# Reshaping a minibinder for the methyltransferase RsmD

The target is 16S rRNA (guanine(966)-N(2))-methyltransferase RsmD from Thermotogae: MMLTITGGRFKGRHVRTLSSHKTRYTPALARRAFFDMIDITGRTFLDLFAGSGIMSLEALSRQASLAVPVEVSRSACSVIKSNRDSLGIASDEIRIVCTDFRRALKSFATSSQSFDVIFADPPFEKGFFSDLVKNFGKFVDYLRDSLIVIETSGEYLAEFTTCLESSDFVLTRNKSYSGVNLVFLEVRRDET

The starting design is a 64-residue minibinder: MRRYSPEARAKIRAYYRRLLRRAEEVVRKYAGIGDPEELARRLMENPRYRRLMARLARLAAKLR

Modelled complex:
Amino acid sequence: MMLTITGGRFKGRHVRTLSSHKTRYTPALARRAFFDMIDITGRTFLDLFAGSGIMSLEALSRQASLAVPVEVSRSACSVIKSNRDSLGIASDEIRIVCTDFRRALKSFATSSQSFDVIFADPPFEKGFFSDLVKNFGKFVDYLRDSLIVIETSGEYLAEFTTCLESSDFVLTRNKSYSGVNLVFLEVRRDET
Amino acid sequence: MRRYSPEARAKIRAYYRRLLRRAEEVVRKYAGIGDPEELARRLMENPRYRRLMARLARLAAKLR
Repeated sequence: MMLTITGGRFKGRHVRTLSSHKTRYTPALARRAFFDMIDITGRTFLDLFAGSGIMSLEALSRQASLAVPVEVSRSACSVIKSNRDSLGIASDEIRIVCTDFRRALKSFATSSQSFDVIFADPPFEKGFFSDLVKNFGKFVDYLRDSLIVIETSGEYLAEFTTCLESSDFVLTRNKSYSGVNLVFLEVRRDET
Repeated sequence: MRRYSPEARAKIRAYYRRLLRRAEEVVRKYAGIGDPEELARRLMENPRYRRLMARLARLAAKLR
């Protein structure tokens, strides 16, 4: 299984994925659109459900200063490491974090590491987007200066947008590509 | 050992300025503190301010 990097210094390079019919990957059109909308140059990028690491590799291909793929699966983390090595990515450009996203967020929120752009492509399951928003709500101050992009589908979009209405997050953009939606969020600014 | 084109460096500078404005926003929350030493202490204790300053430092390093 191979995905192709859609732009930047690694454009056209193939990256390995897990051989599994249950593994979902962000479509190439959606990946291109994401990085056309977001100037990742020099920015730090967090991918909370990294899978093969394709979004982090796309970000690095487009000159992100740091990419941090978070992935709970040991086999998926091994794939990310293999793709890093195959592309010759330096150790100071990528930090692979092999843990559950909740634990990773807590760790980052208690450290000096922050991110300009946070991408989340969670499993498409009933109730999961509600749980995601709830978990992000635990770290509102930490997330305040990050652009957050959530990948969802038409099936789950209503659940997700309903959860956002009562949250500290403001929906700023919602774009559909190849059957998925990229939903852009920011933390609501404090009143002064 | 150049890493960024002039165009990429211009994008980094633009983002740096936006983050600087956000850091200024944090400083304004302390407008009621007249003592410069207390102001500095409160800013360095503020986790958001520390994170913004760390990002600014990282971007500045990319421009050198």

The site consists largely of target loops, including Asp39 to Arg43, Gln63 to Ser65, Ser114 to Asp116, and Asp145. The binder meets it with its first and third helices and an N-terminal loop. All structures and effects on binding here come from computational prediction, and none is measured. Each variant is built on the best design so far, the current lead, and compared with it.

## What does R3E/N46D/R58H do?

This variant is predicted to bind better and becomes the current lead. In the binder's third helix, Arg58 rests against the target's Thr44, whereas His58 hydrogen-bonds to Ser65. The binder's loop residues Glu3 and Asp46 make no lasting contact. The histidine is a plausible contributor, but all three replacements also reduce positive charge, so none can take the credit alone.

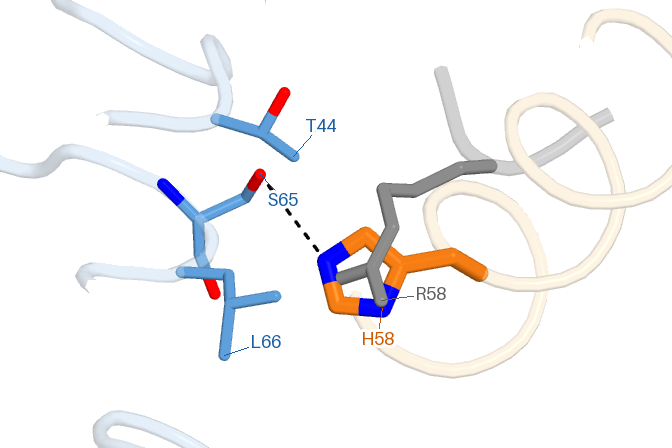
R58H near the target's Thr44, Ser65 and Leu66, with the old side chain gray, the new one orange and target residues blue. Each close-up shows one of several predicted models, with close polar atoms joined by dashes; the text follows the consensus of the predictions, so the two can differ.

## How does Y15N fare?

Y15N is predicted to bind worse. Tyr15, in the binder's first helix, lies against the target's Arg43 and Asp116 and hydrogen-bonds to the latter. The shorter asparagine bonds to the backbone of the target's Gly42 instead, apparently a poor trade for the ring and hydroxyl.

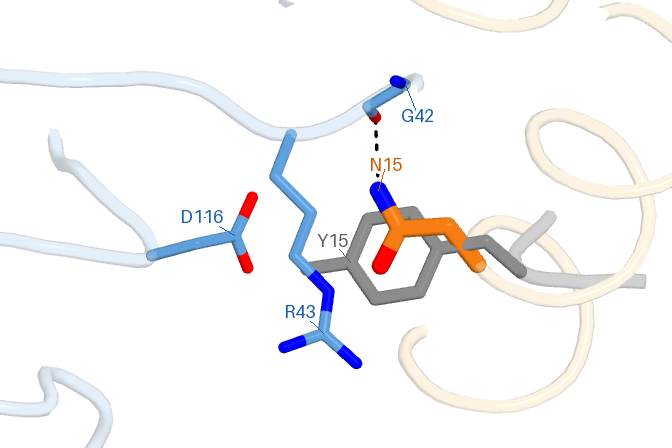
Y15N beside the target's Gly42, Arg43 and Asp116.

## What happens with R2E/R55F/H58L?

The variant is predicted to bind far worse, and no reliable binding mode emerges. In the current lead, the binder's Arg2 pairs with the target's Glu93, Arg55 with Asp116, and His58 with Ser65. Glutamate would put like charges together, and neither phenylalanine nor leucine can supply the old polar bonds. Their separate effects are unknown.

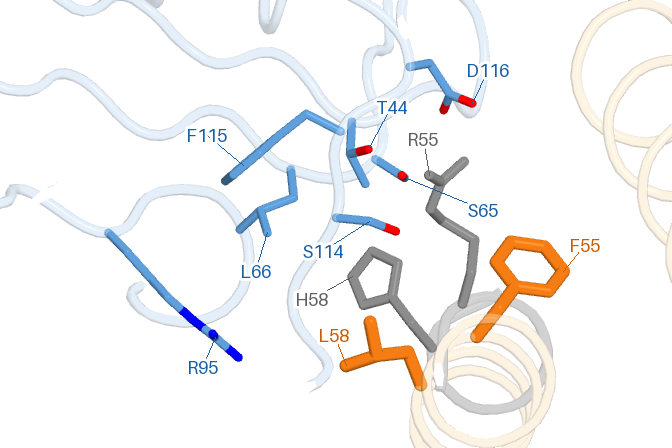
R55F and H58L laid onto the earlier pose, near the target's Thr44, Ser65, Ser114 and Asp116.

## What about R18L/R51Q?

This pair is predicted to bind worse. Leucine at binder position 18 removes a positive charge near the target's Arg43 but finds no steady partner. In the third helix, Gln51 keeps the arginine's contacts with the target's Ser114 and Tyr142 but loses Ser112. Either replacement could be responsible.

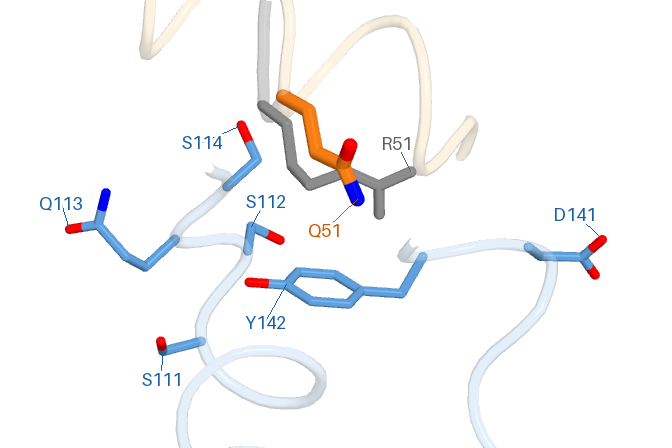
R51Q among the target's Ser112, Ser114 and Tyr142.

## Where does R55A/A61R lead?

It is predicted to bind better, and both replacements are kept. The binder's Arg55 has a salt bridge to the target's Asp116 and a hydrogen bond to Ser114, while alanine only grazes Ser114. Binder position 61 has no steady contact before or after. The contacts do not explain the gain, though they show that this salt bridge is dispensable.

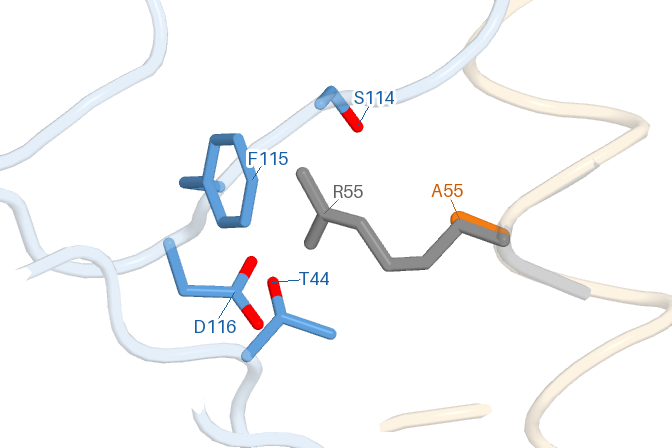
R55A near the target's Ser114, Phe115 and Asp116.

## What does Y15A change?

Y15A is predicted to bind far worse, with no dependable placement on the target. A methyl group can replace neither the binder tyrosine's packing against the target's Arg43 and Asp116 nor its hydrogen bond. This single replacement suggests that Tyr15 is an anchor.

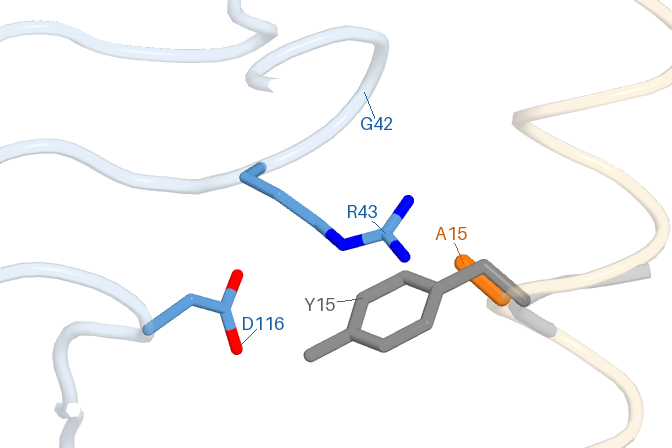
Y15A laid onto the earlier pose, by the target's Gly42, Arg43 and Asp116.

## How does R48F/L59M turn out?

The prediction is for far worse binding, in a different orientation. The binder's Arg48 gives up its salt bridge to the target's Asp145, and Phe48 sits against Arg43, Asp116, Val117 and Leu147. Binder position 59 moves from brushing the target's Gly42 and Ser65 to touching Asp141. New hydrophobic contacts need not mean a better interface.

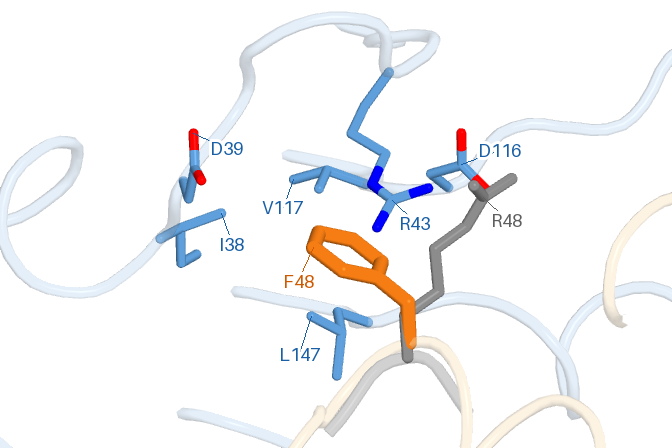
R48F, with the old binder laid onto the new pose, near the target's Arg43, Asp116, Val117 and Leu147.

## And R48Y/K62P?

This variant is predicted to bind far worse and has no convincing pose. Tyrosine cannot keep the binder's Arg48 salt bridge to the target's Asp145. Proline removes the binder's Lys62 contacts with the target's Ser65 and Asp92, and may also distort the third helix. The two effects cannot be separated.

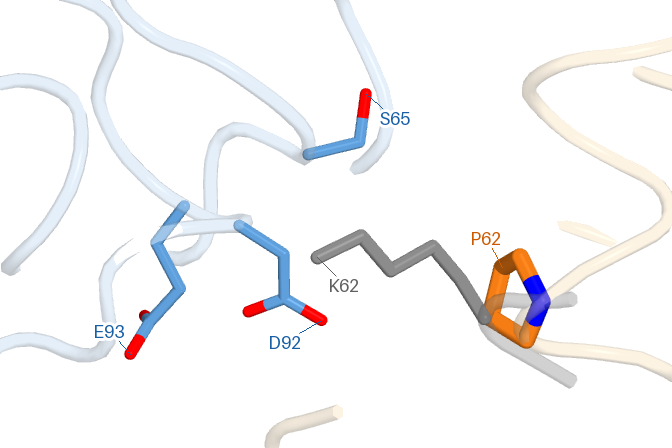
K62P near the target's Ser65, Asp92 and Glu93.

## What does Y15N do in the current lead?

With R55A/A61R now in place, Y15N is again predicted to bind worse. The binder's Asn15 hydrogen-bonds to both the Gly42 backbone and Asp116 of the target, yet lacks the tyrosine's packing against Arg43 and Asp116. Hydrogen bonds alone seem insufficient here.

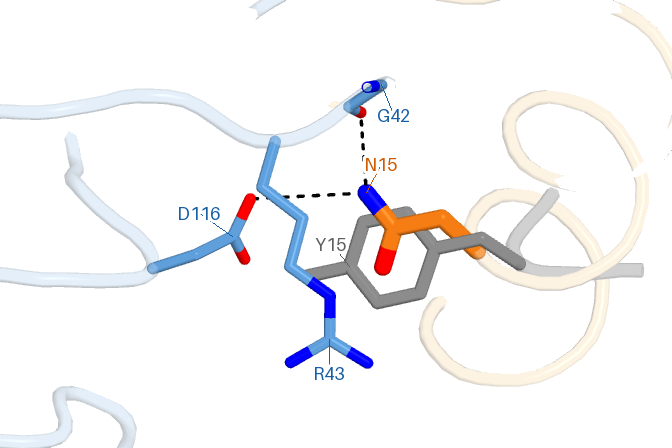
Y15N with the target's Gly42, Arg43 and Asp116.

## What comes of Y4H?

Y4H is predicted to bind far worse, leaving the binder without a trustworthy pose. Tyr4, in the binder's N-terminal loop, leans on the target's Gln63. Histidine is smaller and more polar and may cover that surface less well, although so modest a contact hardly explains the size of the loss.

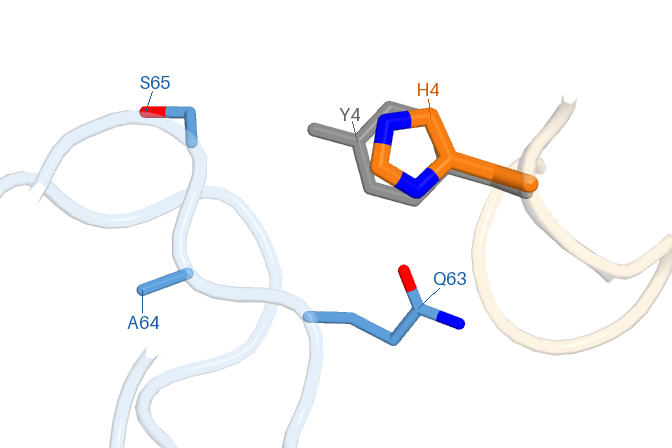
Y4H near the target's Gln63, Ala64 and Ser65.

## How does K11L compare?

It is predicted to bind far worse, and no clear binding mode appears. Lys11, in the binder's first helix, touches the target's Asp39 and Thr41 and forms a salt bridge with Asp39. Leucine would put a nonpolar group beside that carboxylate, probably a poor match.

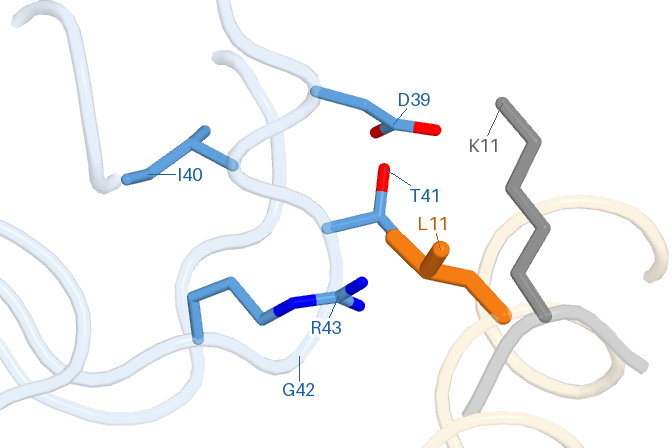
K11L laid onto the earlier pose, beside the target's Asp39 and Thr41.

## What is the effect of K11I/R51P?

Together they are predicted to bind far worse, with no credible complex. Isoleucine, like leucine, cannot pair with the target's Asp39. Proline removes the binder's Arg51 from the target's Ser112, Ser114 and Tyr142, and lacks the backbone NH that a helix needs. Either change could suffice.

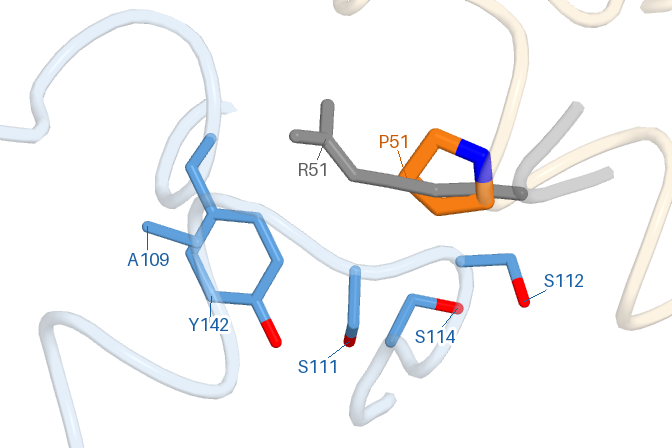
R51P laid onto the earlier pose, near the target's Ser112, Ser114 and Tyr142.

## What happens with R18W?

R18W is predicted to bind better and becomes the current lead. The binder's Arg18 sits near the like-charged Arg43 of the target, whereas tryptophan lies against Asp145. The pose shifts, bringing the binder's Tyr4 onto the target's Thr41 and Gly42 and breaking the salt bridge from Lys11 to Asp39. Relief of repulsion may help, and the broad ring adds a contact that leucine did not make.

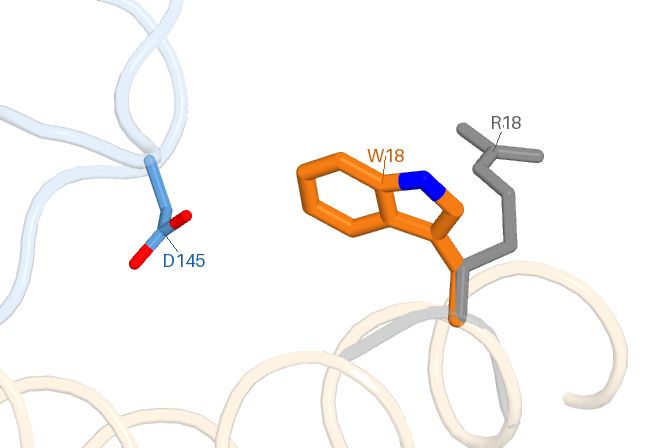
R18W, with the old binder laid onto the new pose, beside the target's Asp145.

## How does K62L fare?

This variant is predicted to bind better, so Leu62 is carried forward. By now Lys62, near the end of the binder's third helix, only rests on the target's Ser65. Leucine keeps that contact and adds Gly42, while the binder's Tyr4 gains a hydrogen bond to the target's Gln63 backbone. A nonpolar, helix-friendly side chain seems to suit these small residues.

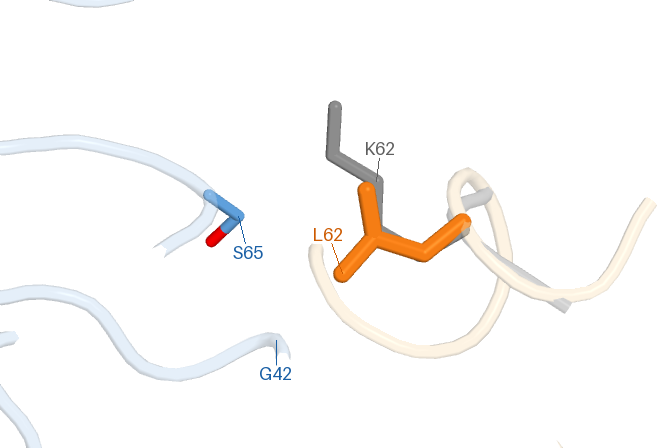
K62L against the target's Gly42 and Ser65.

## What does Y15H do?

Y15H is predicted to bind worse. The binder's His15 keeps the tyrosine's packing and hydrogen-bonds to both Arg43 and Asp116 of the target. Elsewhere, however, the binder's Trp18 leaves the target's Asp145, and Tyr4 loses Gly42 and its bond to Gln63. The smaller ring may seat the binder less favorably.

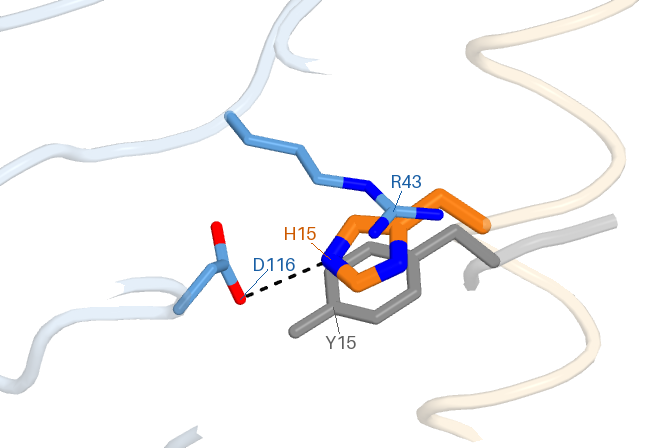
Y15H by the target's Arg43 and Asp116.

## What about A55R/H58R?

Restoring both arginines is predicted to make the design bind worse. The binder's Arg55 regains its salt bridge to the target's Asp116 and reaches Asp145. Arg58 keeps the histidine's contacts with the target's Thr44 and Ser65 and adds a bond to the Gly42 backbone. But the binder's Trp18 and Tyr4 lose the same contacts as with Y15H, which may outweigh these gains.

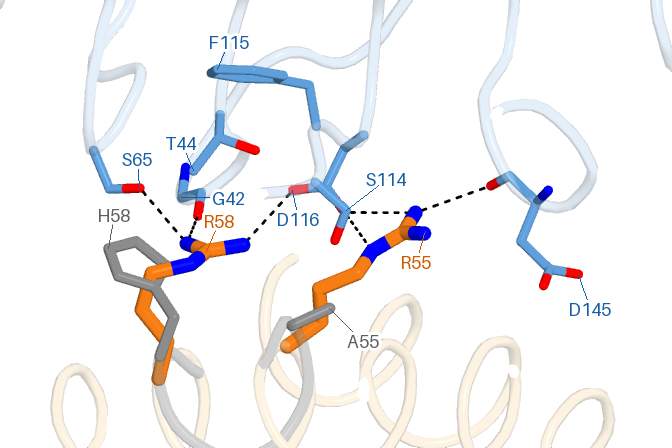
A55R and H58R near the target's Gly42, Thr44, Ser65, Asp116 and Asp145.

## Where does K11A/W18L/A55R lead?

This combination is predicted to bind far worse. Binder position 11 only skims the target's Asp39, as lysine or alanine. Leu18 loses the tryptophan's contact with the target's Asp145, while Arg55 reaches Asp145 and Asp116. The binder's Tyr4 again loses contacts. Removing the ring is a plausible cause, but it is not tested alone.

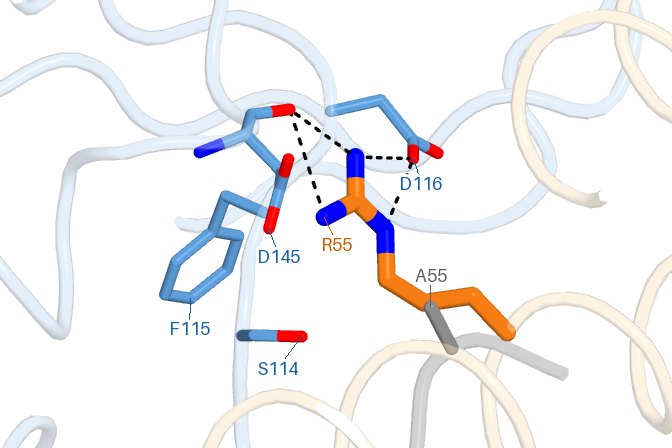
A55R near the target's Ser114, Asp116 and Asp145.

## What comes of A8V/I12D/R50I?

The variant is predicted to bind far worse and finds no assured pose. In the binder's first helix, valine adds bulk where Ala8 grazes the target's Thr41, and aspartate puts a charge where Ile12 covers Thr41 and Gly42. In the third helix, isoleucine cannot make Arg50's hydrogen bonds to the target's Ser112 and Thr110 backbone. Any of these could contribute.

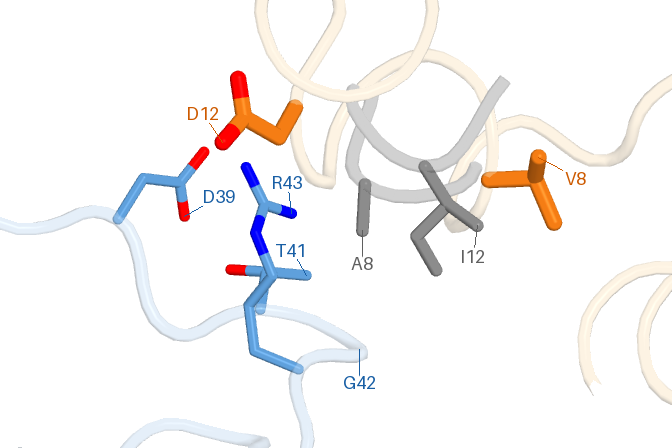
I12D and A8V laid onto the earlier pose, near the target's Thr41 and Gly42.

## The resulting design

The best design overall carries R3E/R18W/N46D/R55A/R58H/A61R/K62L. It is predicted to bind far better than the start, with a confidently modelled interface.

Its sequence is: MREYSPEARAKIRAYYRWLLRRAEEVVRKYAGIGDPEELARRLMEDPRYRRLMAALAHLARLLR

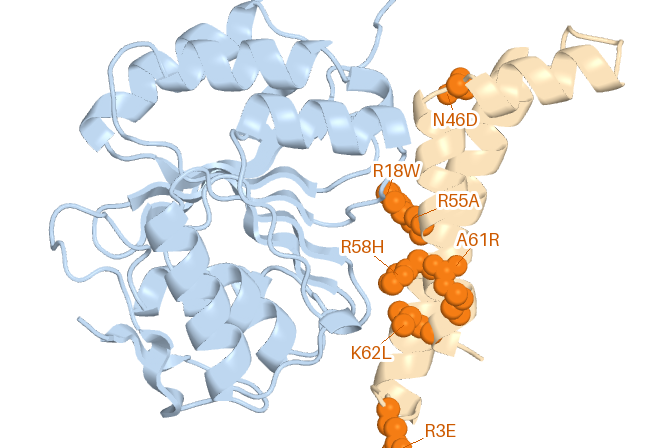
The final complex, with the target pale blue, the binder pale orange and side chains that differ from the start as orange spheres.

## What the predictions favor against RsmD

The predictions favor aromatic side chains at three binder positions: Tyr15 against the target's Arg43 and Asp116, Tyr4 over Thr41, Gly42 and Gln63, and Trp18 against Asp145. Nonpolar residues complete the packing, with the binder's Ile12 on the target's Thr41 and Gly42, and Leu62 on Gly42 and Ser65.

Polar contacts come mainly from the third helix. The binder's Arg48 pairs with the target's Asp145, Arg51 ends up paired with Asp116, Arg50 bonds to Thr110 and Ser112, and His58 bonds to Ser65. A small residue at binder position 55 also features in the favored designs. These preferences are less certain, since they rest on combined replacements.

The predictions argue against smaller residues at binder position 15, histidine at 4 and leucine at 11, although the salt bridge from Lys11 does not survive in the final pose. Variants with proline in the third helix or an aromatic residue at 48 also fare poorly. Extra salt bridges and hydrogen bonds do not ensure better predicted binding, particularly when aromatic contacts are lost along the way.